# Reshaping a helical minibinder against a ribonuclease P protein

The starting design is an 89-residue minibinder that lays its second and third helices across the protein component of ribonuclease P from Alphaproteobacteria.

Target sequence: MDIQTIKKRRDFLKGNNAPYAAMPSVVVQSYLRTDEVVKTDDSIMMGITCSKKVGNAVTRNRAKRRLREAGKIVLKGIGLKKTNYIFIARKAVTVKVRFTELCNDIEVGIKTIHEREAGQ

Starting binder: DKDLYKAIAKELKDLENRLDELEKKTTDEKMKEEIKDAKDFAKQIKALLAKAAKAADSADPKELKEYFEFKLDRLEASVEDLEDELAKQ

Computed backbone of the complex, before any changes:
């Protein structure tokens, strides 16, 4: 299982209207990569959004690191191939919450999106 | 409600102005493409905002605020990354 980082800004921004789940410590978004001839890349990809509203550079780097680590753990278990996942830091909470709660919020958020898309 | 839409629109306009400034300053073609992608995202947010404003009475203000806040956060982070990238050139 190989979790990769979204590299192109265009790919990162494609999820404007994609399904999302606003969890207490993170906002989760996901979408399938289907809009181009991506014939060979079925990897699970992750992107992290952390604007300057979250805090200074030290705080933002901590938030990004926590989201990256928590995201890898969760996506290794439940990530879907050919899917981009976006984790959006929330002011104050993403940095402060217990790591296990951050992982749980990511997991519940992803499952909520998956169930919403599958159950209909 | 009205104040919420005005605040969102102002933040979006500020981000659009920052993208315009980046476009004027950069000579890097790859960066110009990335700026264009961010501008397209901003246009999508603007269209969604206009649509939400027409349906104002049917939307929960809390849900509306959260909906646009994370979109603006995504755009702002992209603008900030581009500004940081330009500063390194």
């Amino acid at each position: 299982m190989d979790i990769q980082t979204i590299k192109k800004r265009r790919d990162f921004l494609k999820g404007n209207n994609a399904p999302y789940a606003a969890m207490p410590s993170v906002v989760v978004q996901s979408y399938l990569r289907t809009d181009e001839v991506v014939k060979t890349d079925d990897s699970i990809m992750m992107g992290i959004t952390c604007s300057k509203k979250v805090g200074n550079a030290v705080t933002r780097n901590r938030a990004k690191r926590r989201l990256r680590e928590a995201g890898k753990i969760v996506l290794k278990g439940i990530g879907l191939k050919k899917t981009n996942y976006i984790f959006i830091a929330r002011k104050a909470v993403t940095v402060k919450v217990r790591f296990t709660e951050l992982c749980n919020d990511i997991e519940v958020g992803i499952k909520t999106i998956h169930e919403r898309e599958a159950g209909q | 409600d009205k104040d919420l839409y005005k605040a969102i629109a102002k933040e979006l306009k500020d981000l659009e102005n920052r993208l315009d400034e980046l476009e004027k300053k950069t000579t890097d073609e790859k960066m110009k493409e990335e700026i264009k992608d961010a501008k397209d995202f901003a246009k999508q947010i603007k269209a969604l905002l206009a649509k939400a404003a027409k349906a104002a009475d049917s939307a929960d203000p809390k849900e509306l605020k959260e909906y646009f806040e994370f979109k603006l956060d995504r755009l702002e982070a992209s603008v900030e990354d581009l500004e940081d990238e330009l500063a390194k050139q």

The binder's acidic residues meet a basic stretch of the target: Glu34 pairs with Arg9, while Glu11, Asp73 and Glu76 pair with Lys53. Binder Phe41 rests against target Leu13 and Asn16, and binder Tyr67 and Phe70 lean on Tyr20 in a target strand.

All structures and outcomes here are computed by a predictive model, and none has been confirmed by experiment. Each round changes the parent sequence, the best binder so far, and is compared with it.

## Round 1: F41Y and F70M

Problem: What happens when F41Y adds a hydroxyl on helix 2 and F70M removes a ring from helix 3?

Solution: Predicted affinity decreases, so both changes are dropped. The model cannot place this variant confidently. Losing the ring that covered target Tyr20 and Val27 may matter, but the two effects cannot be separated.

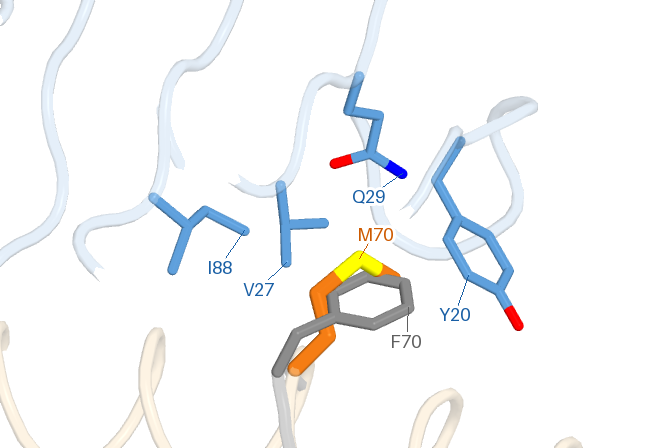
F70M near target Tyr20, Val27, Gln29 and Ile88, with the old side chain gray, the new one orange and target residues blue. Here and below, any dashes link polar atoms that lie close in one sampled model; the text follows the consensus of the predictions, so the two can differ.

## Round 2: E11K and D81E

Problem: How does the binder fare with a charge reversal on helix 1, E11K, and a longer acid on helix 3, D81E?

Solution: Predicted binding is improved, and both changes enter the parent sequence. Asp81 only grazed target Arg9, whereas Glu81 reaches it to form a salt bridge. Lys11 gives up the bridge to target Lys53 and finds no stable partner. The longer acid is a plausible cause, though neither change is tested alone.

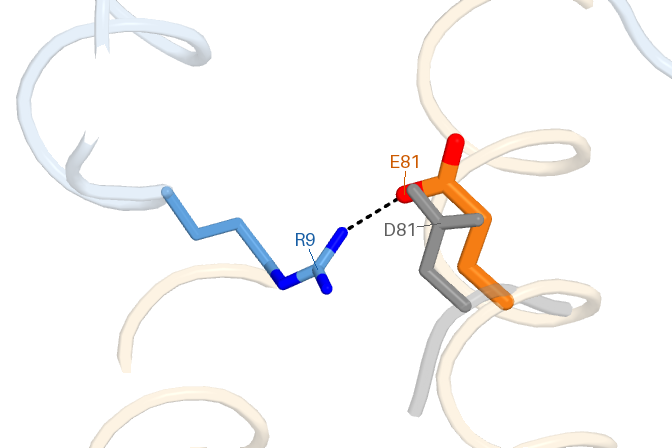
D81E beside target Arg9.

## Round 3: L82Y

Problem: What does L82Y do by putting an aromatic ring late in helix 3?

Solution: Predicted affinity decreases sharply, and Leu82 stays. Both side chains lie against target Arg9, so the contacts do not explain the drop. A broad, rigid ring may simply fit less well.

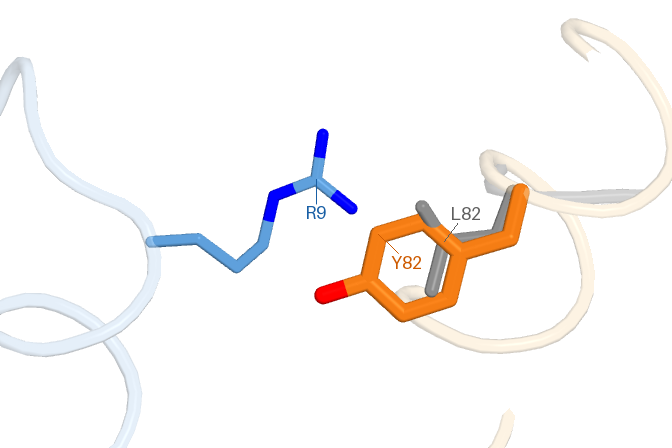
L82Y beside target Arg9.

## Round 4: Q44E and S78T

Problem: Q44E adds a charge to helix 2, and S78T adds a methyl group to helix 3. What follows?

Solution: The pair scores below the parent sequence and is discarded. Glu44 keeps the hydrogen bond to target Asn16, but Thr78 loses the one serine made to target Arg9, now only brushing that residue and Leu13. Branching may hinder the hydroxyl's approach, although the added charge could also contribute.

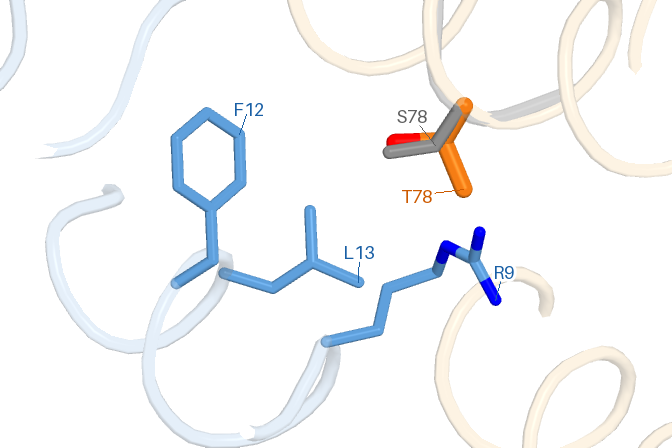
S78T with target Arg9, Phe12 and Leu13.

## Round 5: R74I

Problem: What comes of R74I, which trades a long, charged side chain in mid-helix 3 for a compact hydrophobic one?

Solution: The change is predicted to be beneficial and is carried forward. Arg74 hydrogen-bonded to target Gln29 and the backbone of Phe12 and Lys14, while touching Thr49, Ile86 and Ile88. Ile74 just sits against target Ile88. Partly burying a positive charge on this basic target may have cost more than the hydrogen bonds repaid.

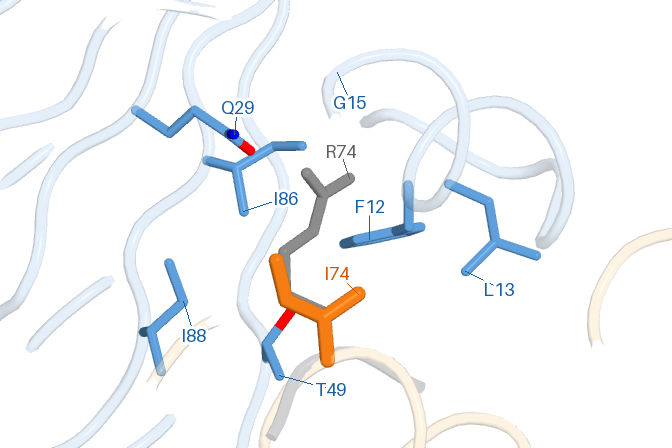
R74I among target Phe12, Gln29, Thr49, Ile86 and Ile88.

## Round 6: L82M

Problem: How does the unbranched side chain of L82M perform on helix 3?

Solution: Predicted affinity increases, and Met82 joins the parent sequence. It contacts target Arg9 as leucine did, and binder Asp73 now also nestles against target Lys53. Methionine's flexibility may let it follow the arginine's long side chain better than leucine or tyrosine can.

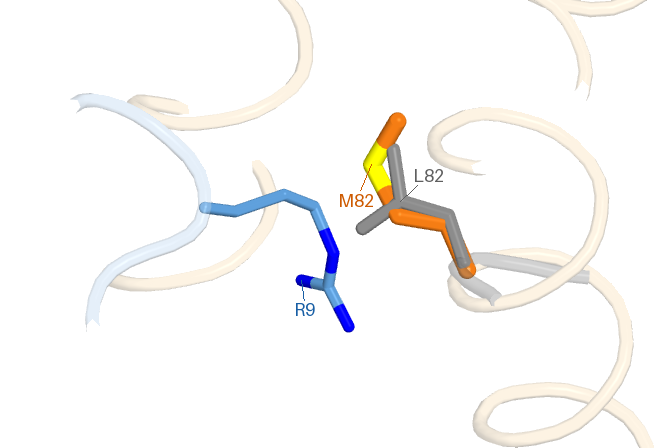
L82M beside target Arg9.

## Round 7: D37H, F70W and E85Q

Problem: What happens when D37H and E85Q remove acids from helices 2 and 3 while F70W enlarges a ring?

Solution: The variant is much less likely to bind, by the model, and is set aside. Asp37 and Glu85 had formed salt bridges with target Arg10 and Arg9. Now the binder docks differently: His37 meets target Arg98 and Thr100, and Trp70 leaves target Tyr20 and Val27 for a patch around Ile73. Lost charge pairing, extra bulk or both could be responsible.

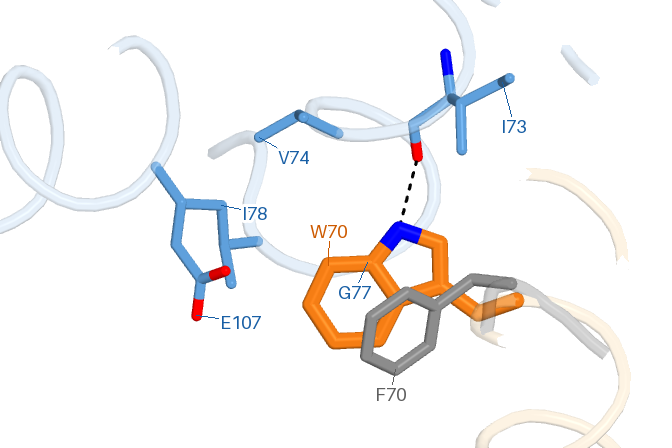
F70W near target Ile73, Val74, Gly77 and Glu107, with the old binder overlaid on the new pose.

## Round 8: D73Y

Problem: What is the effect of D73Y, an acid-to-aromatic change on helix 3?

Solution: Predicted binding is reduced, so Asp73 remains. Tyrosine spreads over target Thr49, Ser51, Lys53 and Ile88 and hydrogen-bonds to the backbone of Ser51 and Ala89. However, the salt bridge to Lys53 disappears, and binder Ile74 loses touch with target Ile88. The broader footprint apparently does not make up for those losses.

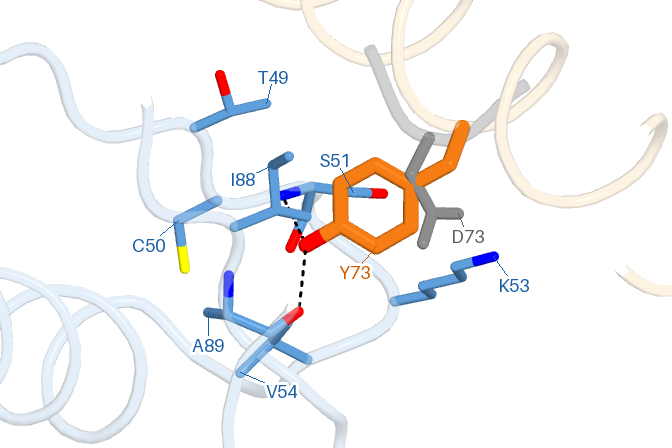
D73Y with target Thr49, Ser51, Lys53, Ile88 and Ala89.

## Round 9: Q44N

Problem: Does shortening an amide on helix 2 with Q44N matter?

Solution: It is predicted to be neutral and is not adopted here. Asparagine touches and hydrogen-bonds to target Asn16 just as glutamine does, suggesting that either length can reach.

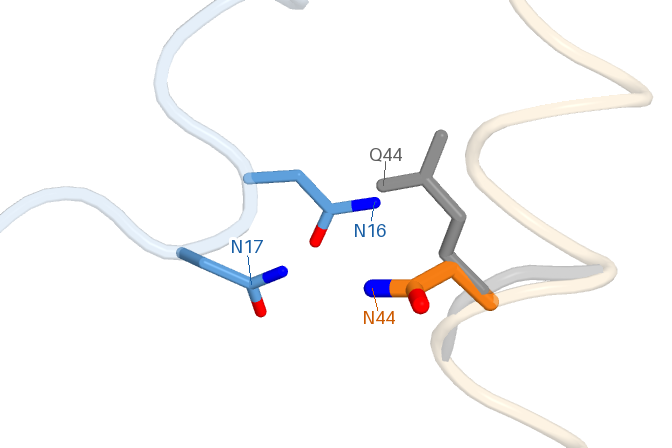
Q44N near target Asn16 and Asn17.

## Round 10: Y67F

Problem: What does removing a hydroxyl from helix 3 with Y67F do?

Solution: Predicted binding is essentially unchanged, and the parent sequence stands. Either ring rests on target Tyr20, so the hydroxyl seems dispensable.

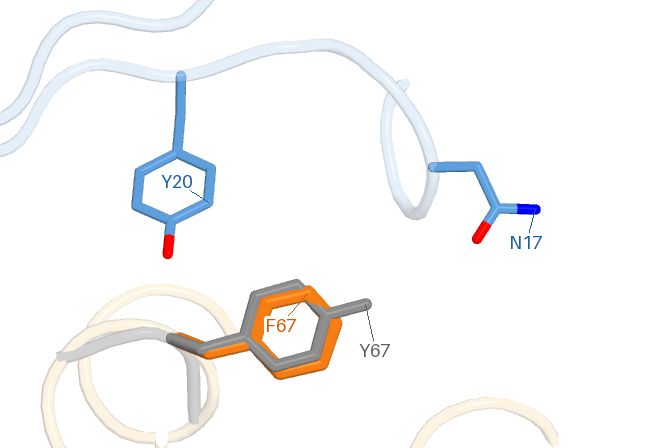
Y67F near target Asn17 and Tyr20.

## Round 11: F70Y

Problem: And what about adding a hydroxyl one turn along, with F70Y?

Solution: The variant scores level with the parent sequence, which keeps Phe70. Tyrosine covers the same target residues, Tyr20 and Val27. A new salt bridge from binder Glu69 to target Lys53 brings no clear gain.

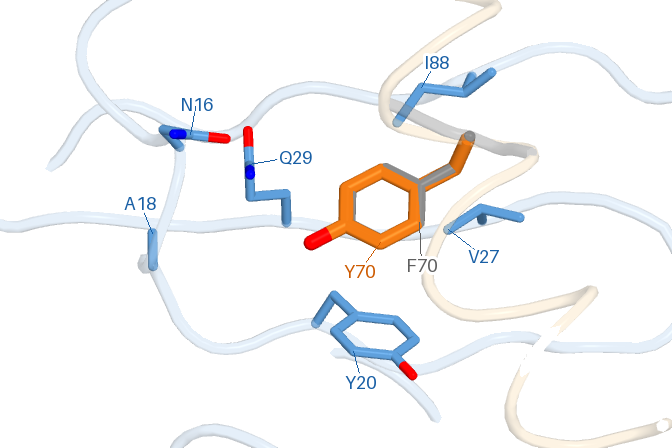
F70Y with target Tyr20, Val27, Gln29 and Ile88.

## Round 12: E80R

Problem: How does the charge reversal E80R on helix 3 play out?

Solution: It is predicted to be strongly deleterious and is rejected. Glu80 lay against target Ser51 and Lys52 and hydrogen-bonded to the Lys52 backbone. With arginine, no reliable pose emerges, plausibly because target Lys52 and Lys53 repel it.

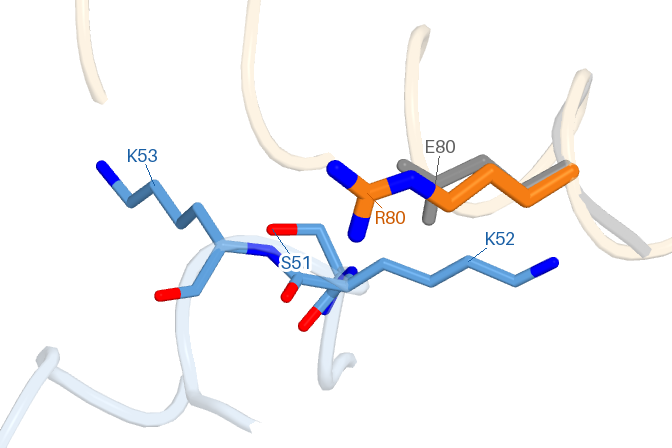
E80R near target Ser51, Lys52 and Lys53, with the variant overlaid on the earlier design's pose.

## Round 13: Q44M, A77S and E80R

Problem: What if E80R comes with Q44M on helix 2 and A77S on helix 3?

Solution: This variant scores far below the parent sequence, and none of it is kept. Its placement is again uncertain. Methionine lacks the amide that bonded to target Asn16, and serine adds polarity where Ala77 touched target Ser51. Since E80R alone causes a large drop, little can be inferred about its companions.

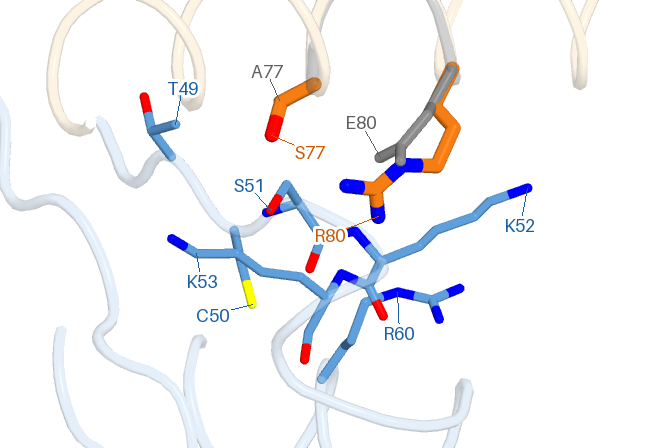
A77S and E80R near target Ser51, Lys52 and Lys53, with the variant overlaid on the earlier design's pose.

## Round 14: E34A and D73E

Problem: What results from removing an acid on helix 2, E34A, and lengthening one on helix 3, D73E?

Solution: Predicted affinity decreases steeply, leaving the parent sequence as it is. Ala34 loses the salt bridge to target Arg9 and hardly reaches it. Glu73 keeps its bridge to target Lys53 and adds a hydrogen bond to Ser51. That makes E34A the likelier cause, though it is not isolated.

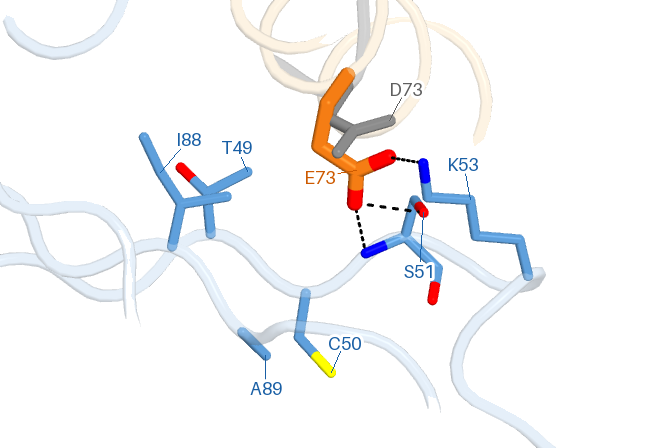
D73E with target Thr49, Ser51 and Lys53.

## Round 15: E81R

Problem: How does the binder respond when E81R turns an acid on helix 3 into a base?

Solution: Predicted binding is greatly reduced, so Glu81 stays. Glutamate paired with target Arg9, while the arginine variant has no dependable placement. Repulsion between like charges is a reasonable explanation.

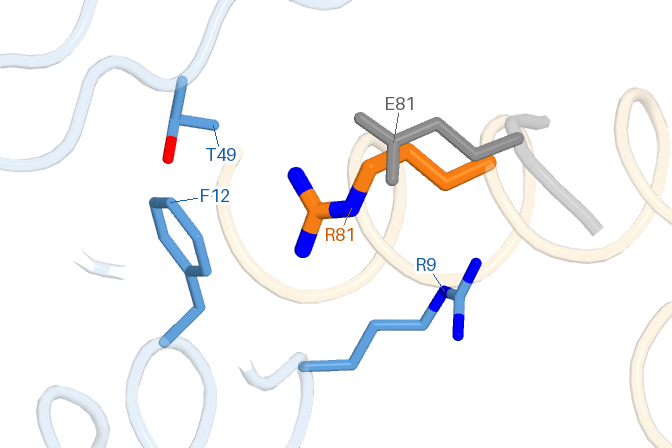
E81R near target Arg9, Phe12 and Thr49.

## Round 16: F41Y, Q44N and Y67F

Problem: What do F41Y and Q44N on helix 2 do together with Y67F on helix 3?

Solution: The combination is more likely to bind, by the model, and becomes the parent sequence. Each residue keeps its target partners: Tyr41 has Leu13 and Asn16, Asn44 has Asn16, and Phe67 has Tyr20. These contacts offer no clear explanation. Q44N and Y67F were each neutral alone, so the gain could come from F41Y or from the changes acting together.

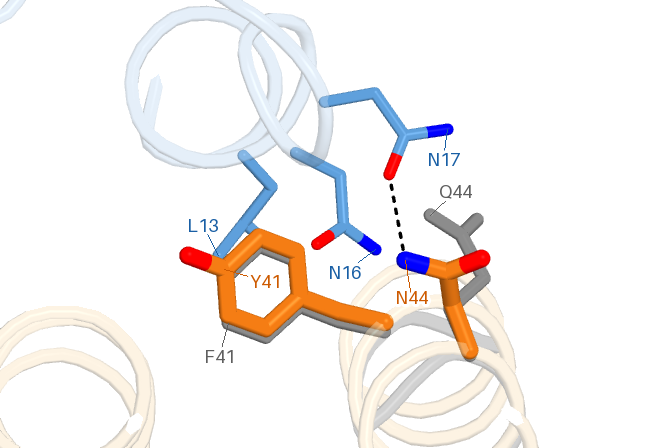
F41Y and Q44N with target Leu13, Asn16 and Asn17.

## Round 17: F67M

Problem: What happens when F67M swaps a ring on helix 3 for a flexible chain?

Solution: The change is predicted to be neutral, and Phe67 is retained. Methionine also lies against target Tyr20, suggesting that this contact needs hydrophobic surface but not necessarily a ring. Binder Glu66 gains a salt bridge to target Arg90 without evident benefit.

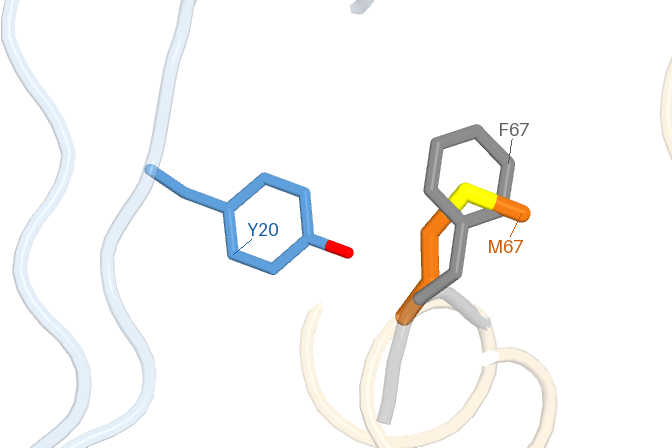
F67M beside target Tyr20.

## The resulting design

The best design comes from round 16 and carries E11K, F41Y, Q44N, Y67F, R74I, D81E and L82M. It scores far above the start, with a confidently predicted interface.

Final binder: DKDLYKAIAKKLKDLENRLDELEKKTTDEKMKEEIKDAKDYAKNIKALLAKAAKAADSADPKELKEFFEFKLDILEASVEEMEDELAKQ

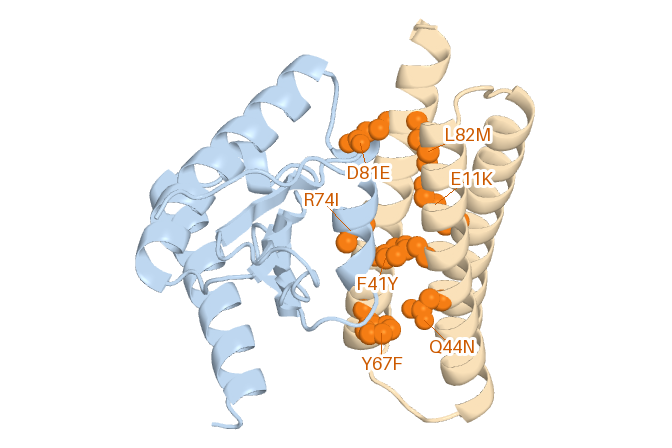
The final complex, with the target pale blue, the binder pale orange and side chains that differ from the start as orange spheres.

## What this target wants

The predictions favor acids facing the target's basic patches. Binder Glu34, Glu81 and Glu85 pair with Arg9, Asp37 with Arg10, Glu69 and Asp73 with Lys53, and Asp84 with Lys52, whose backbone also bonds to binder Glu80.

Between those patches, the model prefers largely hydrophobic side chains. Binder position 74 suits isoleucine against target Thr49 and Ile88, and position 70 takes phenylalanine or tyrosine over target Tyr20 and Val27. Position 67 accepts either ring or methionine. Beside target Asn16, the best design uses an aromatic at binder position 41 and an amide at 44, while methionine is favored at 82 along target Arg9.

The predictions argue against arginine at binder positions 74, 80 and 81, and tyrosine at 73 or 82. Removing the acids at 34, 37 or 85 also looks risky, although those losses were only tested alongside other changes.